# A nanobody against a DUF695 domain: the interface, position by position

## The starting design and how it sits

The target was a DUF695 domain-containing protein from unclassified Pelagibacteraceae, and the binder was a nanobody, a single antibody domain that contacts its partner mainly through three loops, CDR1 to CDR3. The structures and every effect on binding described here were computed; nothing was measured. Residues are numbered sequentially along each chain as shown.

Target sequence: MNFVGTTTYEGTKKDADELYSMFKDDLAKCTSSFEWAHIREGKMIFIANVTDEEKFYALFEDQRSKDWNAKFNAKDEAWKLEKIM

Starting nanobody: DVQLVESGGGLVQAGGSLGLSCAASGTTKSFHSMGWYRQAPGKQREMVATSPFYGRAKYADSAKGRFTISRDNAKNTVYLQMNSLKPEDTAVYYCNYKVYKTVDDYEQYWGQGTQVTVSS

A model of the two together, with the target as the first chain:
Amino acid sequence: MNFVGTTTYEGTKKDADELYSMFKDDLAKCTSSFEWAHIREGKMIFIANVTDEEKFYALFEDQRSKDWNAKFNAKDEAWKLEKIM
Amino acid sequence: DVQLVESGGGLVQAGGSLGLSCAASGTTKSFHSMGWYRQAPGKQREMVATSPFYGRAKYADSAKGRFTISRDNAKNTVYLQMNSLKPEDTAVYYCNYKVYKTVDDYEQYWGQGTQVTVSS
């Protein structure tokens, strides 16, 4: 795994499920592994093994992402991971 | 629409060094990658080094250990430091700017090229 991120948003777990459904096929084109979970209503986390960073970054610039983020006032944070064990 | 301005090419003796720069202007986007490609006469254009907006650069095998790509994201500028130059490095060097609009679609822009000539 080489990426982790969180999204805080003003919505429900169902709204986050819909976001994942919109992008699951696209994520398969630029990750070899993508796992995500609800932390709580209004917060979700992902961890991924990104194989194509440029395509992965395109998902955050995708109009569907922008529209979802605007609708739910979403804030994204992401970090690169270095494996230590 | 992105415009690329390259500079720093020239004539250098074998074993010497040269620095290239390329500034992107116009309607630039976040998370673009920039890099350097080169084309020698009668050869196909080949990747030399690429740098994502964030993260690790990639290098062709012929450039590893001799060339260093860096970038200044505030200026949308990429640099290529070329050390231990060889006559085989003689080529036109092109700046490249690429950004994916979707996972299946990207925009790509090229500079006009700058000549690097390495004499023996």

In the starting pose, the nanobody lay against helical parts of the target. From CDR1, F31 rested against target Y57 and E61, and S33 formed a hydrogen bond to target E54. CDR3 supplied the rest. K98 made a salt bridge with target E54, and Y100 lay against target E54 and K55. V103 sat among target D26, K29, K55 and L59, while D104 paired its negative charge with target K29. This mixture of acidic, basic and nonpolar groups was the surface each change had to suit. In each round, one or more changes were made to the template, the best design so far.

## CDR2 and its neighbouring loops

Round 1 combined Y54S in CDR2 with D104G in CDR3. The variant scored below the template, which was kept. Y54 had made only slight contact with target E53, Y57 and K80, whereas D104 had held the salt bridge with target K29. Neither new residue could be placed reliably at the interface. Glycine has no charge to offer target K29, which probably contributed, but the pair does not show how much each change cost.

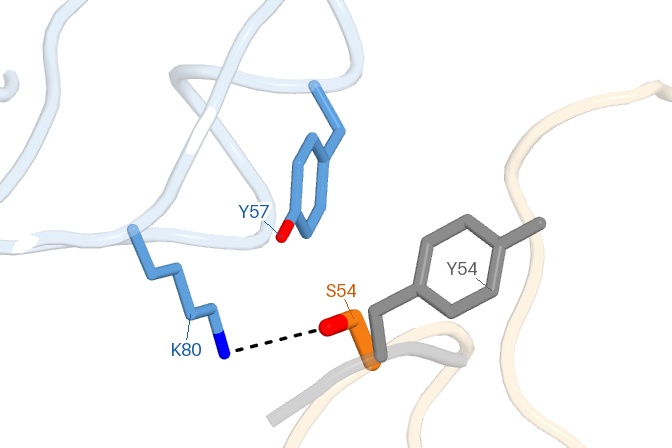
Close-up of Y54S, with the old side chain in gray, the new one in orange, and target residues Y57 and K80 in blue. Here and below, any dashes link polar atoms that lie close in one sampled model; the description keeps to bonds found in a majority of the models.

Round 2 joined S30H in CDR1 to P52L in CDR2. The double variant scored above the template and replaced it. H30 touched target E61 only lightly, as S30 had. P52 had no lasting contact with the target, but L52 lay against target E53 and E54. Elsewhere, the binder's K29 came to rest on target E61, and F31 added contact with target F60 and a backbone hydrogen bond to target E61. Leucine's longer nonpolar side chain may have reached the helix where proline could not, although the benefit was not separated from that of S30H.

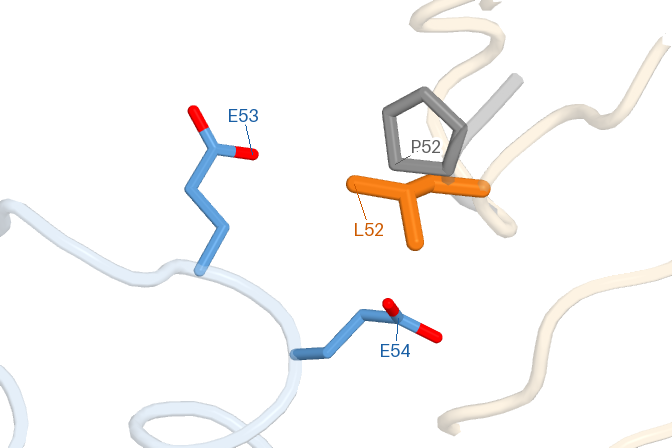
Close-up of P52L beside target residues E53 and E54.

Round 3 brought together F31D, Y54F and Y100E. This variant scored far below the template, which stayed in place. Before the change, F31 touched target Y57, F60 and E61 and held its backbone bond to target E61; Y54 lay against target Y57, and Y100 against target E54 and A58. None of the replacements had a dependable position in the new model. Two added negative charges near the acidic target residues E54 and E61 would be expected to repel, but the round cannot divide the loss among its three changes.

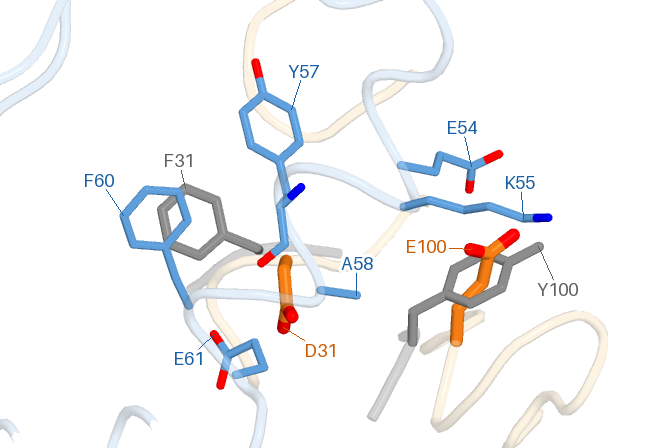
Close-up of Y100E and F31D, laid onto the earlier design's pose, with target residues E54, K55, Y57, A58, F60 and E61.

## The tip of CDR3

Round 4 consisted of T102N alone. It scored about level with the template, which was retained. T102 had only grazed target A58 and D62, and N102 did the same. Both side chains are polar, uncharged and modest in size, which fits the lack of any clear effect.

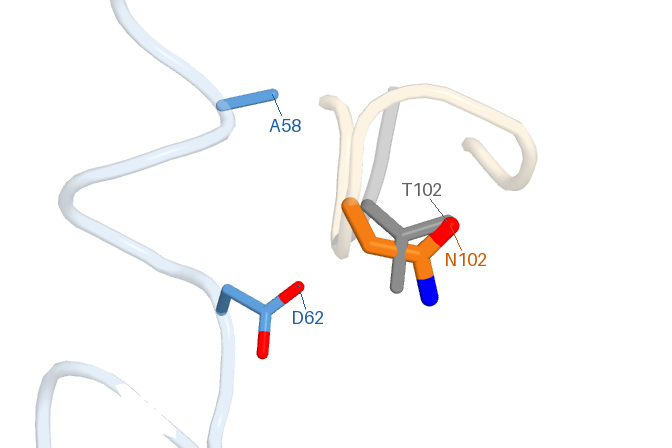
Close-up of T102N beside target residues A58 and D62.

Round 5 made a single change, Y100T. It was predicted to destabilize the complex, and the template was unchanged. Y100 had rested against target E54 and A58, but T100 had no reliable placement there. Because nothing else was altered, the loss belongs to this position. Threonine is smaller and has no aromatic ring, so it probably could not cover the same surface.

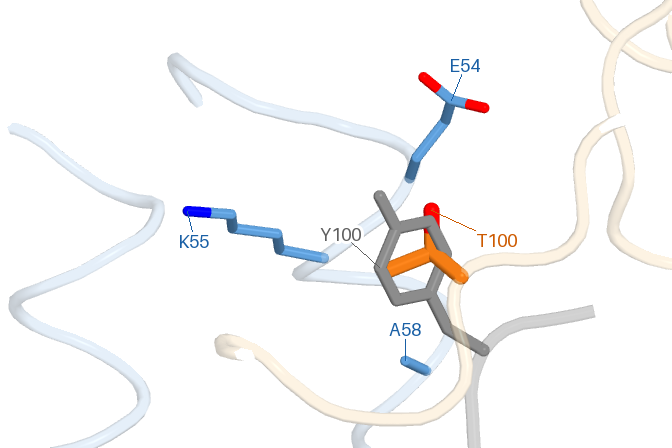
Close-up of Y100T, with target residues E54, K55 and A58.

Round 6 combined F53N in CDR2 with Y100F and T102N in CDR3. The triple variant scored above the template and was carried forward. Position 53 had no steady contact with the target before or after. F100 kept the contacts of Y100 with target E54 and A58, and N102 now lay against target D62. L52 also reached target Y57, and V103 gained a backbone hydrogen bond to target K55. In exchange, the binder's K29 lost its contact with target E61, and S33 its hydrogen bond to target E54. Keeping an aromatic ring at position 100 probably helped to preserve that contact. T102N had been neutral alone, but the contributions of F53N and Y100F remained unseparated.

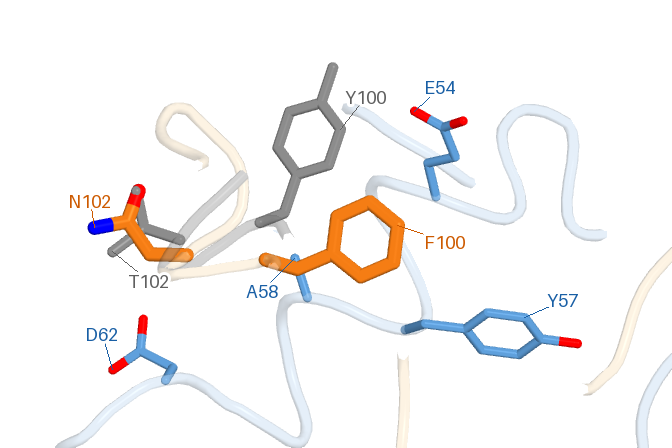
Close-up of Y100F and T102N, with target residues E54, Y57, A58 and D62.

## The CDR2 turn and the F31 contact

Round 7 changed one residue, Y54R. The variant scored below the template, which was kept. Like Y54, R54 lay against target Y57 and made a backbone hydrogen bond to it, so the direct contacts do not explain the drop. Around them, the binder's D104 came close to target D26, a pairing of like charges, while a similar closeness between the binder's K29 and target K66 disappeared. These opposing shifts leave the cause open.

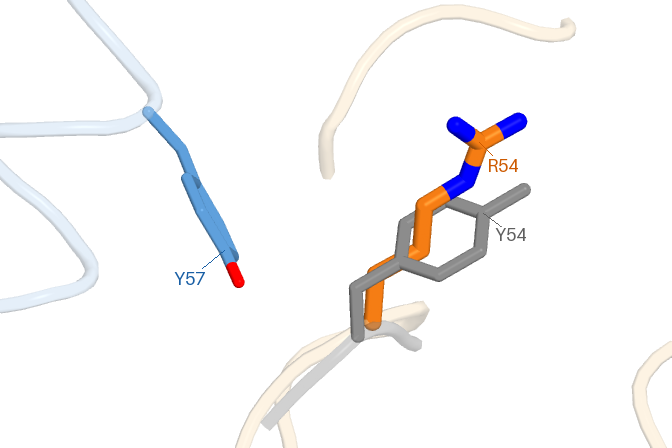
Close-up of Y54R beside target residue Y57.

Round 8 replaced a glycine in the same loop, G55N. This single change was predicted to destabilize the complex strongly, and the template stood. G55 had been only lightly in touch with target E53, Y57 and K80. N55 gained hydrogen bonds to target E53 and K80, yet neighbouring Y54 lost both its backbone bond to target Y57 and its contact with that ring, and N102 moved off target D62. A side chain where glycine has none may have crowded the turn, costing more than the new bonds returned.

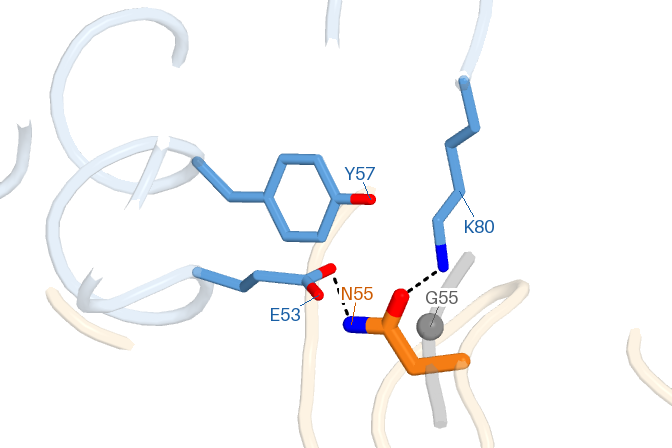
Close-up of G55N, with target residues E53, Y57 and K80.

Round 9 paired F31A in CDR1 with Y54F in CDR2. The variant scored far below the template, which remained. F31 had been in contact with target Y57, F60 and E61 and had bonded to target E61 through its backbone; Y54 had both bonded to and rested against target Y57. Neither substitute was placed with confidence. Alanine is too small to replace the phenylalanine ring, a likely part of the loss, but the share due to Y54F is unknown.

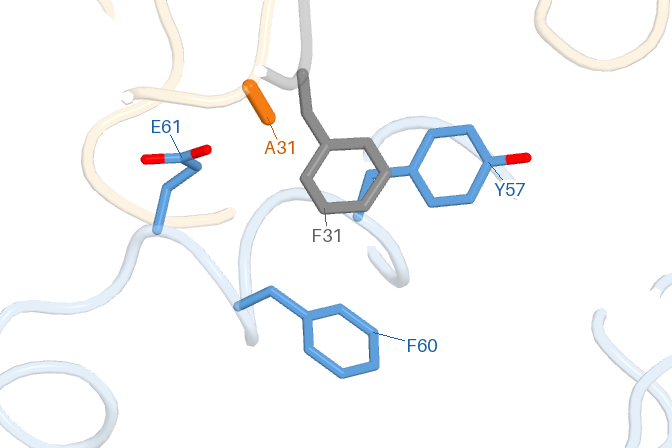
Close-up of F31A, laid onto the earlier design's pose, with target residues Y57, F60 and E61.

## Around target E53 and Y57

Round 10 combined R56S in CDR2 with K101I in CDR3. Together they scored above the template and became part of it. R56 had made only passing contact with target E53 and K80. S56 formed hydrogen bonds to target E53 through both its backbone and its side chain. I101, like K101, stayed at the margin, near target A58, E61 and D62, and now also Q63. F100 gained contact with target Y57 and E61, while N102 lost its contact with target D62. The small, polar serine probably suited a close approach to target E53, though K101I may have contributed too.

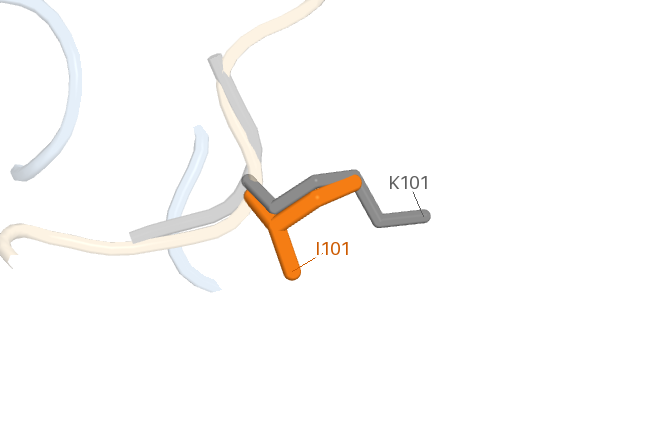
Close-up of K101I, where no target residue is close enough to be drawn.

Round 11 joined F31L to Y54D. The pair was predicted to destabilize the complex strongly, so it was not adopted. The template's F31 still touched target Y57, F60 and E61 and kept its backbone bond to target E61, while Y54 held a backbone bond to target Y57. Both new residues lacked a trustworthy position. Leucine is nonpolar but not aromatic, so it may not have replaced the ring of F31; the effect of Y54D cannot be separated from it.

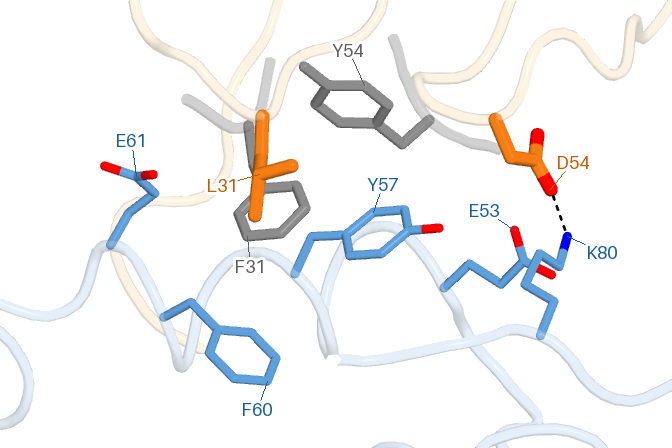
Close-up of F31L and Y54D, with target residues E53, Y57, F60, E61 and K80.

Round 12 combined G55Y in CDR2 with F100M in CDR3. The variant scored far below the template, which was left as it was. Y55 lay against target Y57 and K80, but M100 kept only target E54 and A58, giving up the contacts of F100 with target Y57 and E61. S33 and K98 gained contact with target E54, and S56 a hydrogen bond to target K80. Against this, backbone bonds disappeared from Y54 to target Y57, from S56 to target E53 and from V103 to target K55. As with G55N, a side chain at position 55 coincided with the loss of Y54's backbone bond, perhaps through crowding, but F100M clouds the comparison.

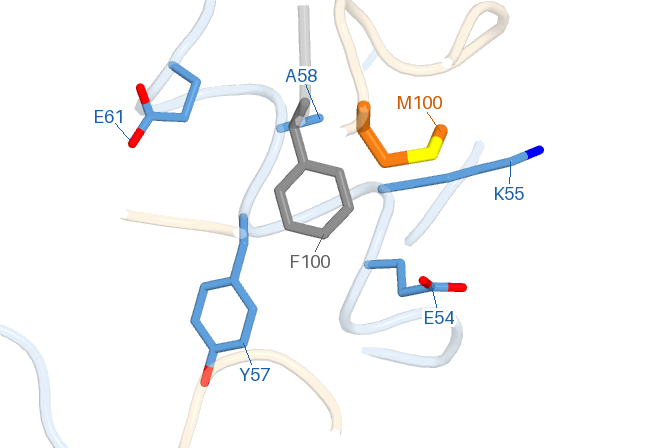
Close-up of F100M, with target residues E54, K55, Y57, A58 and E61.

Round 13 made the single change L52M. It scored below the template, which was retained. L52 had covered target E53, E54 and Y57; M52 kept the last two but not target E53. F100 also lost target Y57, although S56 gained a hydrogen bond to target K80 and N102 returned to target D62. Methionine is nonpolar too, but its unbranched shape may have fitted this patch less well.

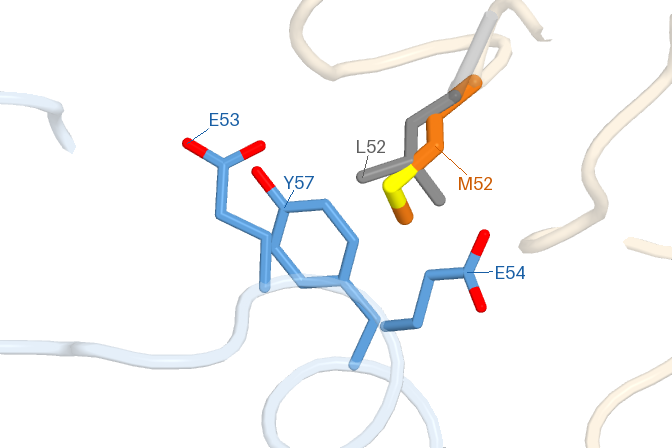
Close-up of L52M, with target residues E53, E54 and Y57.

Round 14 changed the same loop twice, with L52A and S56T. The variant was predicted to destabilize the complex strongly and was set aside. A52 had no lasting contact with the target, and T56 lost the hydrogen bonds of S56 to target E53. Y54 formed a backbone bond to target K80, but K98 lost its salt bridge with target E54, and F100 left target Y57 and E61. Alanine was probably too short to reach the surface that leucine had covered; the cost of S56T was not isolated.

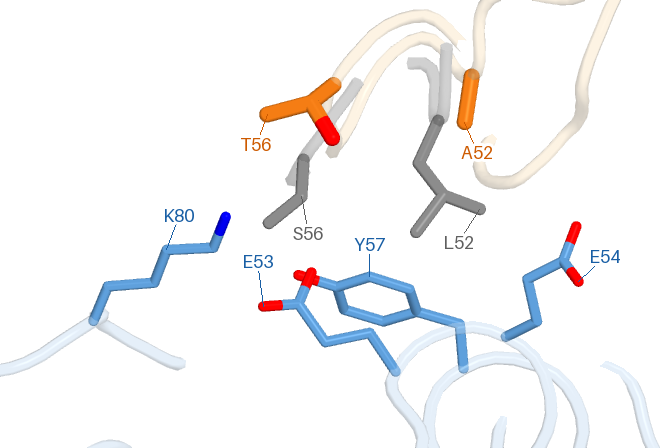
Close-up of L52A and S56T, with target residues E53, E54, Y57 and K80.

## The charged positions and V103

Round 15 consisted of K29G in CDR1. It scored above the template and was carried forward. The binder's K29 had sat near target K66, another positive charge; G29 only skimmed target E61. N102 regained its contact with target D62, while F31 lost its contact with the target E61 side chain and F100 its contact with target Y57. Relief from the repulsion between two lysines is the likeliest reason for the gain, which this round credits to position 29 alone.

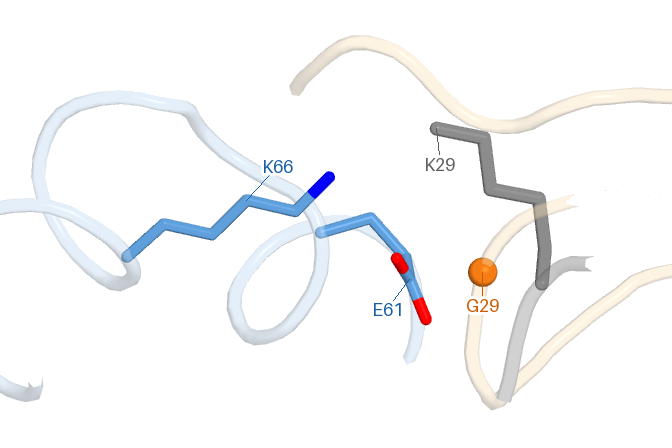
Close-up of K29G, with target residues E61 and K66.

Round 16 made the conservative change K98R. The result was about level with the template, which stayed unchanged. R98 preserved the salt bridge that K98 had made with target E54. Both residues carry a positive charge, which plausibly accounts for the similar scores.

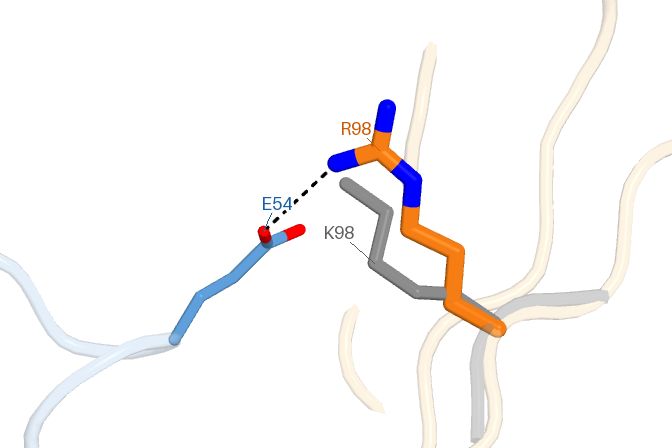
Close-up of K98R beside target residue E54.

Round 17 combined S56G, F100Y and D104N. It scored far below the template, which was kept. G56 retained the backbone bond to target E53 but lost the side-chain one. Y100 gained a hydrogen bond to target E54 and still touched target A58, yet gave up target E61. N104 only brushed target K29 where D104 had made a salt bridge. Asparagine carries no charge to pair with that lysine, a probable part of the loss, though all three changes could have contributed.

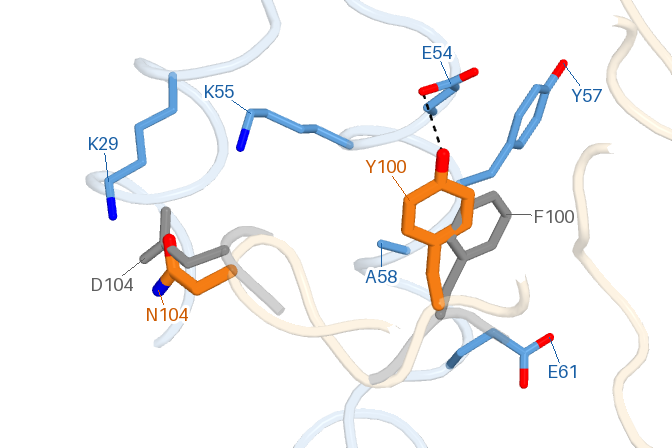
Close-up of F100Y and D104N, with target residues K29, E54, K55, Y57, A58 and E61.

Round 18 brought together K98R, N102R and V103D. This variant was predicted to destabilize the complex strongly, and the template was not replaced. K98 had paired with target E54, N102 had rested on target D62, and V103 had sat among target D26, K29, K55 and L59 with a backbone bond to target K55. None of the new residues settled into a reliable position. K98R had been neutral alone, so the trouble probably lay with the other changes or the combination. Aspartate at 103 puts a charge where a nonpolar side chain had met target L59, a plausible contributor.

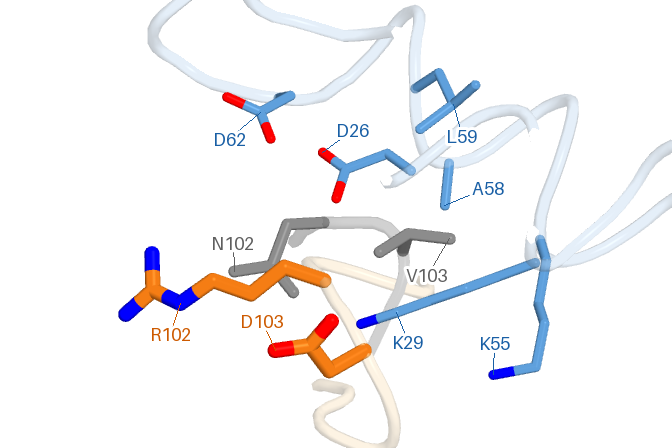
Close-up of V103D and N102R, laid onto the earlier design's pose, with target residues D26, K29, K55, A58, L59 and D62.

## The final design

The best design was the template set in round 15. It carried K29G, S30H, P52L, F53N, R56S, Y100F, K101I and T102N, and it scored far above the starting nanobody.

Final nanobody: DVQLVESGGGLVQAGGSLGLSCAASGTTGHFHSMGWYRQAPGKQREMVATSLNYGSAKYADSAKGRFTISRDNAKNTVYLQMNSLKPEDTAVYYCNYKVFINVDDYEQYWGQGTQVTVSS

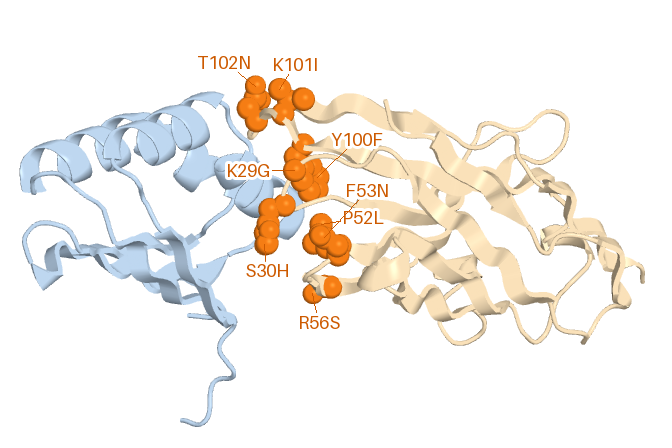
The whole final complex, with the target in pale blue, the binder in pale orange, and the side chains that differ from the start as orange spheres.

## What this target asks of a binder

The predictions favored an aromatic residue at position 100, facing target E54 and A58. Threonine alone was worse there, and glutamate and methionine appeared only in losing combinations. Phenylalanine was favored over tyrosine in both directions, but always alongside other changes. Phenylalanine was also favored at 31, against target Y57 and F60, although each replacement there came with a change at Y54. At 54, tyrosine did best; arginine alone was worse, for reasons the contacts did not reveal.

In CDR2, leucine was favored at 52, over methionine directly and over alanine and proline in combinations. Glycine suited 55, where asparagine alone was costly despite its new hydrogen bonds. Serine at 56 matched target E53, with its advantage over arginine, threonine and glycine seen only in mixed rounds.

Charge had to be placed with care. The predictions favored a positive residue at 98 for target E54, lysine or arginine alike, and probably a negative one at 104 for target K29. They disfavored a lysine at 29, near target K66. Valine at 103 appeared to suit its mixed pocket better than aspartate, and a small polar residue sufficed at 102, though neither was tested against a charged side chain in isolation. The separate effects of H30, N53 and I101 remained unknown.

Overall, the predictions favored aromatic and nonpolar side chains over the helix around target Y57, flanked by opposite charges. They spoke against bulk at 55, and more tentatively against added acids near target E54 and E61.